# A nanobody against a Cytophagales thioredoxin family protein

The surface covered by this nanobody consisted of a helical stretch and a neighboring loop on a thioredoxin family protein from Cytophagales. Leucine, proline, alanine and isoleucine side chains lay there alongside histidines and a few other polar groups. All structures here were modeled, so read every effect on binding as a prediction, not a measurement.

Target, possibly one domain of the protein: MKKASATQPNTALRSAQSAVLLIFFMPANLNTHPHRALLTALAESIQAQFGSHLRVLQIDEVENPDVMSSFGITETPTFVLVKQGVELWRQVGICTEKVLVSLIRQHLTDNK

Starting nanobody: EVQLVESGGGLVQAGGSLRLSCVASGIDLEDSLLAWYRQPPGNERDWVATIFDSTTVYADSVKGRFTVSRDNAKNTLYLQMNSLEPEDTATYYCWDDFHKIWGQGTLVTVSS

This is the structural model for those sequences.
């Protein structure tokens, strides 16, 4: 996860209210390549749809074992939505873009 | 008893088209993550395309020329290959990720 250059925790000016979608990828090999290609396309589409309201981070299991442990990730892929340092939900296993977008929108509404 | 069977391969001239089919028996392809791979002569098996639900992704080398699709009623995965090049010569395999099975392969030879 990229260290924020802002002065506040989990915040930049607009990012103080921004959410982060973490997508935990499985290790690269012949059998996971279709999943990884699909997940990359999904990440890019969601990032484009939400713009500055959501930062989408792709977390490779092999490259980021400490992040995996920190979130208690035991299965991949897993999607985790975090806002203001609080985990709002997670989804274990691959799912469709429509489902992800719906879940993200549902939890990004300002009704806390 | 559970198997994927590819067909539609053959010899074609550069610039031509072929449609490959992958028919499943003993399992349903519905809602699975499905992929096409190819193995050029003397080389490793390479990923070609993936379909999951309505989302498709392609390797850069085939993007715009190949189209993957699925007919759930016929339990069949397709690969439409257009504008074929000699570099597309390979044995093409289908892969069902959720069921973890490969097809037997179908040979495509593209002559110049």
């Amino acid at each position: 996860m990229k260290k924020a250059s802002a002065t506040q925790p989990n915040t930049a000016l607009r990012s103080a209210q921004s959410a982060v979608l973490l997508i935990f990828f499985m290790p690269a090999n012949l059998n996971t390549h279709p999943h990884r290609a699909l997940l990359t396309a999904l990440a890019e589409s969601i990032q484009a749809q939400f713009g500055s309201h959501l930062r989408v981070l792709q977390i490779d299991e092999v490259e980021n074992p400490d992040v995996m442990s920190s979130f208690g990730i035991t299965e991949t892929p897993t999607f985790v939505l975090v806002k203001q340092g609080v985990e709002l939900w997670r989804q274990v296993g691959i799912c469709t873009e429509k489902v992800l977008v719906s879940l993200i929108r549902q939890h990004l509404t300002d009704n806390k | 008893e559970v198997q994927l069977v590819e067909s539609g391969g053959g010899l074609v001239q550069a610039g031509g088209s072929l449609r490959l089919s992958c028919v499943a028996s003993g399992i349903d392809l519905e809602d699975s993550l499905l992929a096409w791979y190819r193995q050029p002569p003397g080389n490793e098996r390479d990923w070609v395309a993936t379909i999951f639900d309505s989302t498709t992704v392609y390797a850069d080398s085939v993007k715009g020329r190949f189209t993957v699709s699925r007919d759930n009623a016929k339990n069949t995965l397709y690969l439409q290959m257009n504008s074929l090049e000699p570099e597309d010569t390979a044995t093409y395999y289908c892969w069902d990720d959720f069921h973890k099975i490969w097809g037997q392969g179908t040979l495509v030879t593209v002559s110049s």

Residues are numbered sequentially along each chain, without an antibody numbering scheme. Every change was made in the binder, and each variant was compared with the parent, the best design up to that point.

## 1. T50D/F52W

Note on T50D/F52W: predicted binding went down sharply. In the binder's CDR2, T50 had rested against target P34, and F52 against target L38, I94, C95 and T96. The variant could not be placed reliably. Burying a charge beside proline or enlarging a fitted ring could each have been costly. The starting design remained the parent.

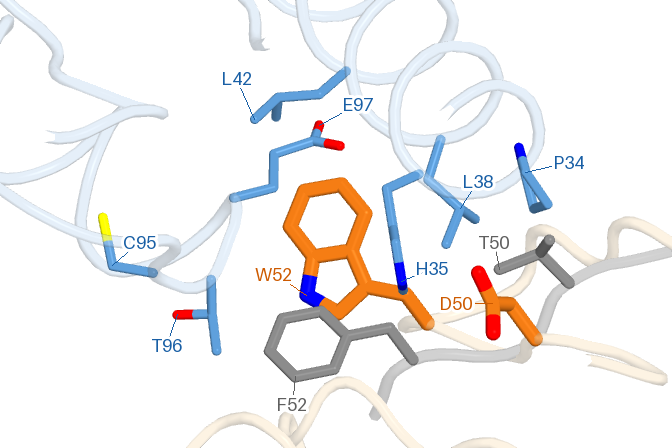
T50D/F52W near target P34, L38, C95 and T96, with old side chains in gray, new ones in orange and target residues in blue. Here and below, any dashes link polar atoms that lie close in one sampled model; a bond that most other predictions lack is treated as absent in the text.

## 2. A35N/D97Q

Introducing A35N/D97Q into the binder greatly lowered its predicted affinity. Binder A35, in CDR1, had touched target P34, while D97, in CDR3, had hydrogen-bonded to target H35. No dependable complex emerged. Both replacements were larger and may have crowded the helix, but their effects could not be separated. Neither was kept.

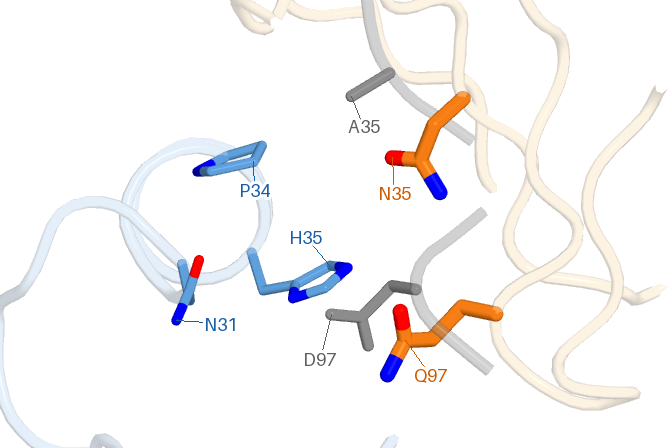
A35N/D97Q with target N31, P34 and H35.

## 3. D97G

For the D97G variant, predicted binding improved. Glycine gave up the hydrogen bond to target H35 and only grazed that residue, while binder V57 lost contact with target L38. These losses did not explain the gain, though they suggested that the bond was dispensable in this setting. D97G was carried forward in the new parent.

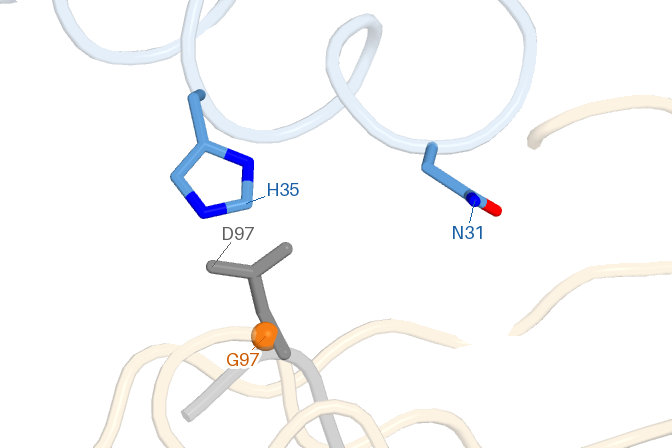
D97G with target N31 and H35.

## 4. G97Y

With G97Y in the binder, the complex was expected to be much less stable. Glycine had taken up almost no room beside target H35, and with tyrosine the binding position became uncertain. The likely inference was that this site could not accommodate a large ring. G97 stayed.

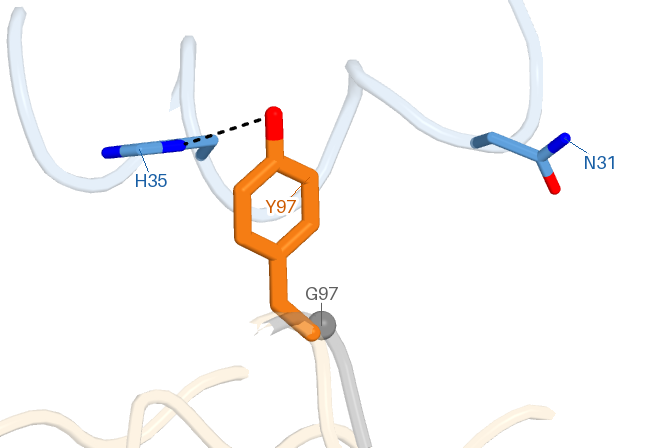
G97Y with target N31 and H35.

## 5. L33F/T55L

The L33F/T55L variant was classified as strongly affinity-reducing in the prediction. Binder L33, in CDR1, had leaned on target H35, and T55, in CDR2, on target L38. No trustworthy arrangement was found for the variant. Both changes added hydrophobic bulk, which helps only where there is room, and either may have clashed. The parent was retained.

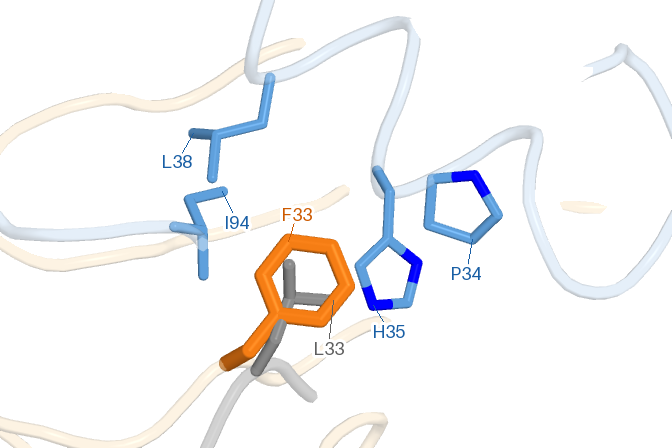
L33F with target P34, H35, L38 and I94.

## 6. A35L

What A35L did to predicted binding was weaken it greatly. The methyl group of binder A35 had met the ring of target P34, and with leucine the complex could not be modeled reliably. Since the side chain remained nonpolar, size was the probable problem, consistent with the earlier variant containing A35N. Alanine was kept.

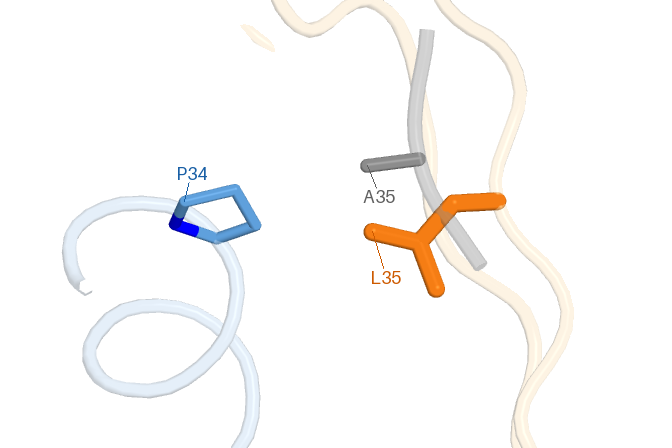
A35L with target P34.

## 7. S32I/F52Y

Note on S32I/F52Y: predicted binding stayed about where it was. Binder position 32, in CDR1, made no lasting contact as either serine or isoleucine. Y52 covered target L38, I94, C95 and T96 just as phenylalanine had, suggesting room for the added hydroxyl. The backbone of binder G97 also gained a hydrogen bond to target H35. The parent did not change.

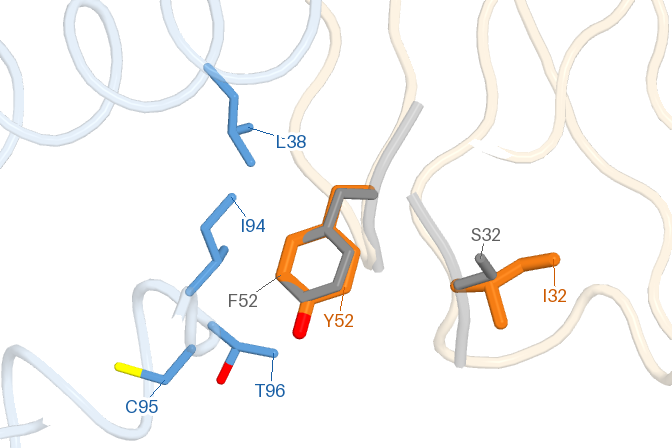
S32I/F52Y with target L38, I94, C95 and T96.

## 8. T50V/F52Y

Introducing T50V/F52Y raised the binder's predicted affinity. V50 kept threonine's contact with target P34 and also reached target L38, while Y52 preserved the contacts of phenylalanine. Elsewhere, binder L33 and V57 gained contact with target L38, and binder F98 with target I94.

Valine resembles threonine in shape but has a methyl in place of the hydroxyl, which plausibly suited this nonpolar patch. The neutral prediction for S32I/F52Y pointed toward valine as the cause, but T50V was never tried alone. Both changes entered the parent, joining D97G.

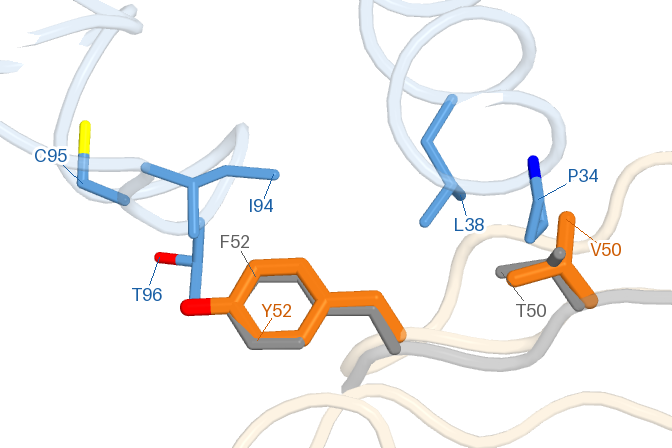
T50V/F52Y with target P34, L38, I94, C95 and T96.

## 9. S54K/H99D

For the S54K/H99D variant, predicted binding deteriorated. Neither binder position, 54 in CDR2 or 99 in CDR3, touched the target consistently before or after. The contacts therefore left the decline unexplained, although new charges can act at a distance or alter a loop's shape. Both changes were dropped.

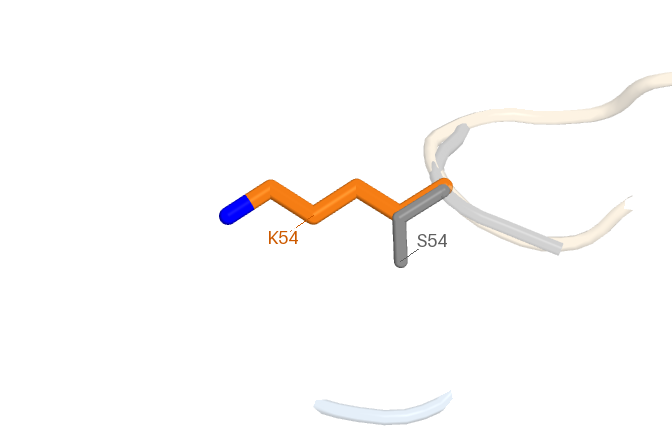
S54K, with no target residue near enough to be drawn.

## 10. Y52K

Once the binder acquired Y52K, the modeled complex was far less stable. Tyrosine had bridged target L38 on the helix and I94, C95 and T96 on the loop. Lysine reached only L38, and binder D53 lost its contact with target T96. A flexible, charged chain appeared to be a poor substitute for a broad ring between these surfaces. Y52 stayed.

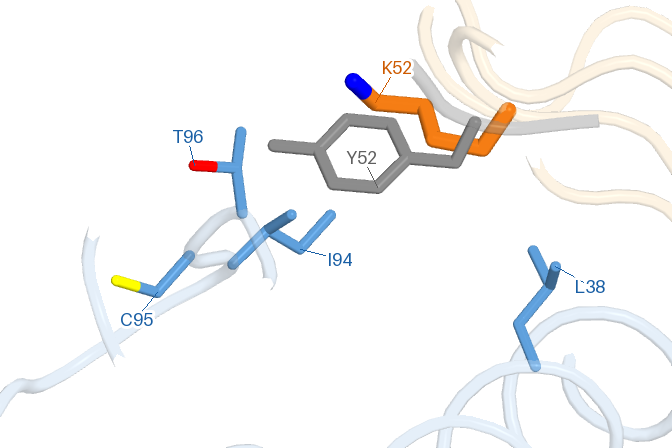
Y52K with target L38, I94, C95 and T96.

## 11. Y52I/V57M

The prediction classed Y52I/V57M as strongly affinity-reducing. Binder Y52 had spanned helix and loop, and V57, also in CDR2, had sat against target A37 and L38. The variant's placement was unreliable. Isoleucine may have been too short to bridge the gap, or methionine too long for valine's site. Neither was adopted.

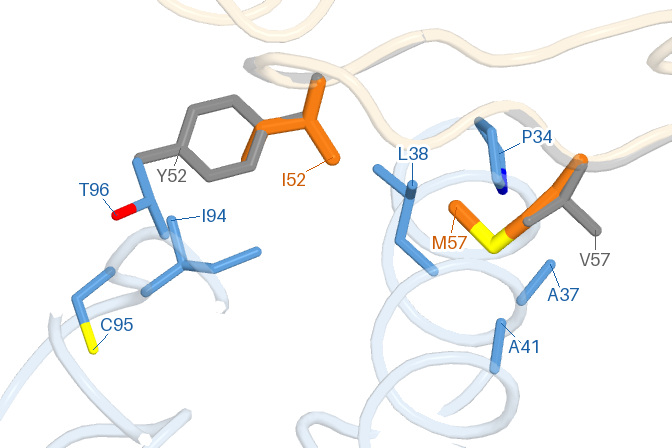
Y52I/V57M laid onto the parent's pose, with target A37, L38, A41, I94, C95 and T96.

## 12. L33S/Y52A

What L33S/Y52A did to computed binding was weaken it severely. Binder L33 had contacted target H35 and L38, and Y52 had also covered L38 along with the loop. No convincing complex was obtained. Shortening both side chains presumably left this part of the target without a complementary surface. The parent stood.

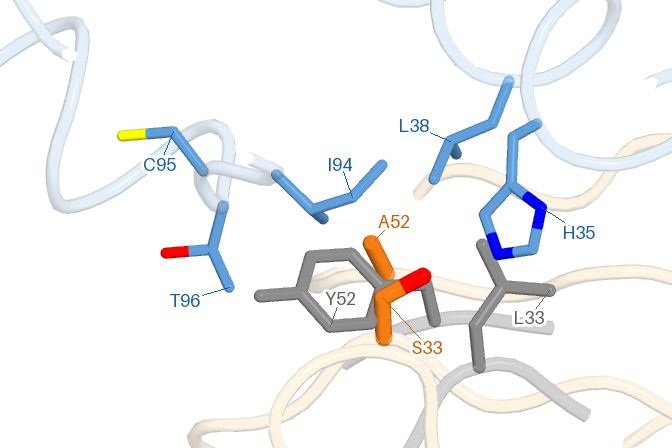
L33S/Y52A with target H35, L38, I94, C95 and T96.

## 13. V50W/Y52L

Note on V50W/Y52L: predicted binding fell steeply. Binder V50 had fitted against target P34 and L38, next to the ring of Y52. The variant had no well-defined position on the target. Moving bulk from position 52 to 50 kept the region hydrophobic but probably spoiled its shape. Both changes were set aside.

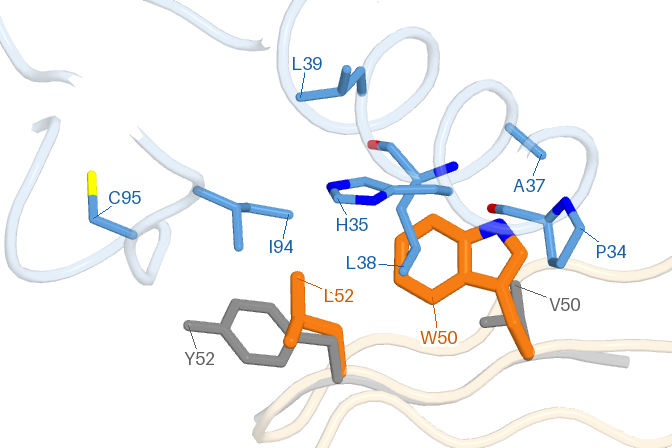
V50W/Y52L laid onto the parent's pose, with target P34, L38, I94 and C95.

## 14. L33W/F98G

Introducing L33W/F98G lowered predicted affinity by a wide margin. Binder L33 had lain against target H35 and L38, and F98, in CDR3, against target I94. How the variant would sit was unresolved. Tryptophan may have crowded the helix, while glycine removed the ring that had met the loop. The parent was unchanged.

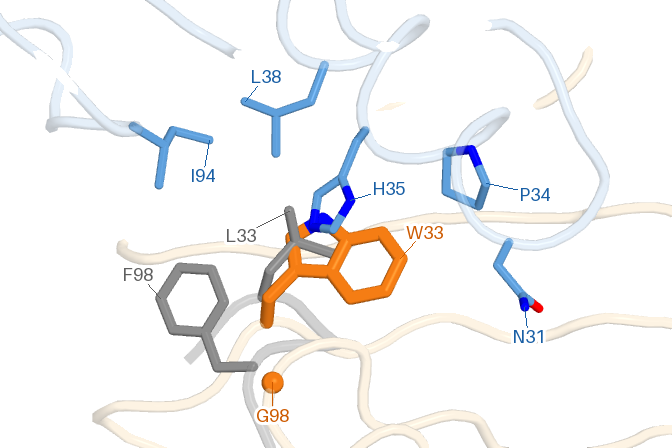
L33W/F98G with target H35, L38 and I94.

## 15. L33Q/W95H

For the L33Q/W95H variant, modeled binding deteriorated greatly. Binder Q33 retained leucine's contacts with target H35 and L38 and added a hydrogen bond to H35. Binder D53 gained one to the backbone of target E97. In CDR3, however, H95 did not maintain tryptophan's contacts with target N31 and P34. Binder A35 came away from target P34, and framework Y37 lost both its contact and its backbone hydrogen bond with target L30.

The new bonds apparently could not offset the loosened grip on the helix. The pair was not carried forward.

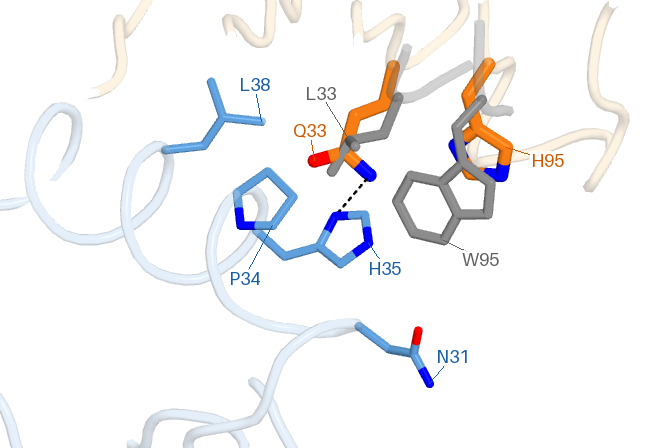
L33Q/W95H with target N31, P34, H35 and L38.

## 16. T55H

With T55H in the binder, the complex was predicted to be about as stable as before. Histidine traded threonine's contact with target L38 for a hydrogen bond to target E97. Binder D53 gained a bond to the E97 backbone, while Y52 lost touch with target T96. The gains and losses seemed to cancel, and T55 was retained.

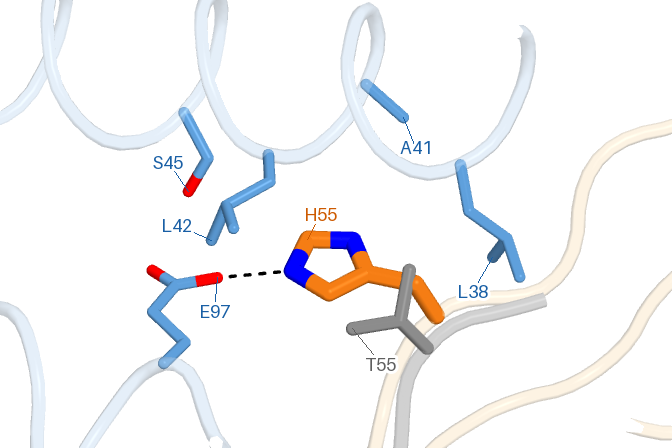
T55H with target L38, A41, L42 and E97.

## 17. D53H/G97D

The D53H/G97D variant was classified as affinity-enhancing in the prediction. In CDR2, H53 lay against target T96 as aspartate had. Binder D97 restored the hydrogen bond to target H35, where glycine had made no lasting contact. Binder Y37 gained a hydrogen bond to the backbone of target N31, and Y52 one to the backbone of target I94.

Removing a negative charge near target E97 may have helped, as may the added bonds, but neither change was isolated. Since removing D97 had earlier been favorable, its value may have depended on its surroundings. This variant became the parent.

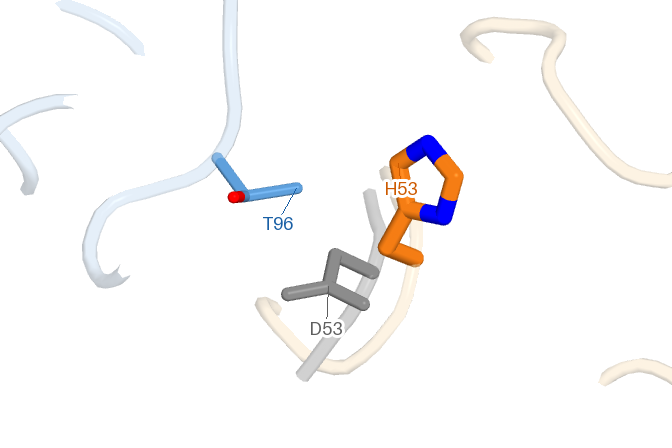
D53H with target T96.

## 18. L33I/Y52L

What L33I/Y52L did to predicted binding was weaken it substantially. Binder I33 contacted target L38 and I94 in place of H35. L52 still reached target L38 and T96 but lost I94 and C95, including the backbone hydrogen bond. Although binder D97 settled against target H35, A35 left target P34, and Y37 lost its contact and bond with target L30. The binder seemed to have shifted away from that end of the helical stretch, and the parent was kept.

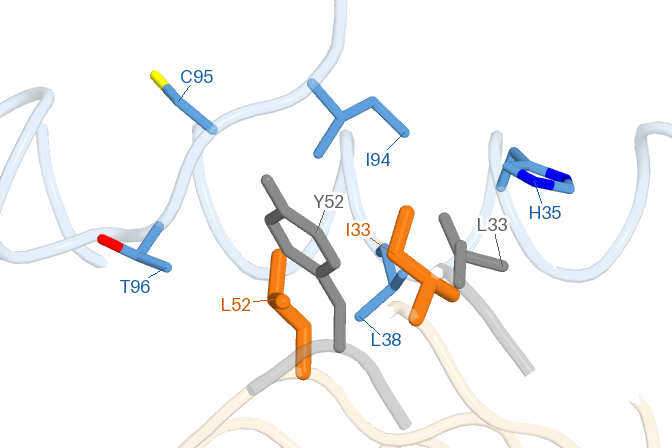
L33I/Y52L with target H35, L38, I94, C95 and T96.

## The resulting design

The best design was variant 17, which differed from the start by T50V/F52Y/D53H, with position 97 back to aspartate. It was predicted to bind far better than the starting nanobody, and its interface was modeled with confidence.

Final sequence: EVQLVESGGGLVQAGGSLRLSCVASGIDLEDSLLAWYRQPPGNERDWVAVIYHSTTVYADSVKGRFTVSRDNAKNTLYLQMNSLEPEDTATYYCWDDFHKIWGQGTLVTVSS

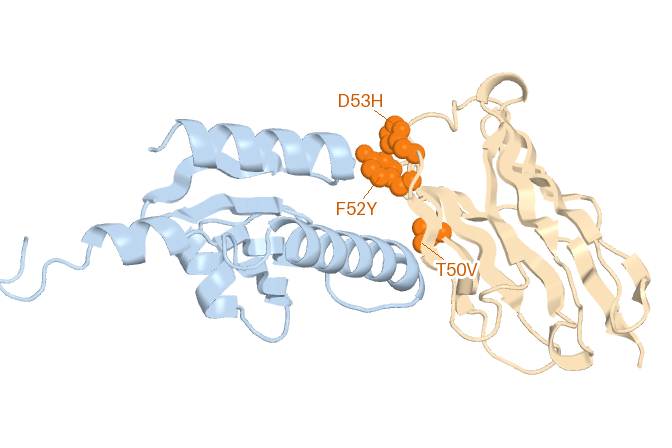
The whole final complex, with the target in pale blue, the binder in pale orange and side chains that differ from the start as orange spheres.

## What this target wants from a binder

The predictions favored a closely fitted, largely nonpolar surface over target P34 and L38. In the binder, that meant a small alanine at 35 and compact valines at 50 and 57. They also favored phenylalanine or tyrosine at 52 to bridge L38 and the target's I94 to T96 loop, with tyrosine able to bond to the loop backbone.

Around this center, binder Y37 hydrogen-bonded to the backbone of target L30 and N31, and binder W47 covered target H33, P34 and A37. Binder L33, W95 and F98 met target H35, N31 and I94, respectively, although their replacements were tried only in pairs. The binder's edge was more permissive: 55 accepted threonine or histidine, and 97 suited glycine or aspartate, the latter alongside H53 in the best design.

The clearest things to avoid in the models were extra bulk at binder positions 35 and 97 and lysine at 52. Paired changes also cautioned against aspartate or tryptophan at 50, tryptophan or a nonaromatic residue at 52, and replacing L33. New hydrogen bonds accompanied a predicted gain only when the fit against both helix and loop was preserved.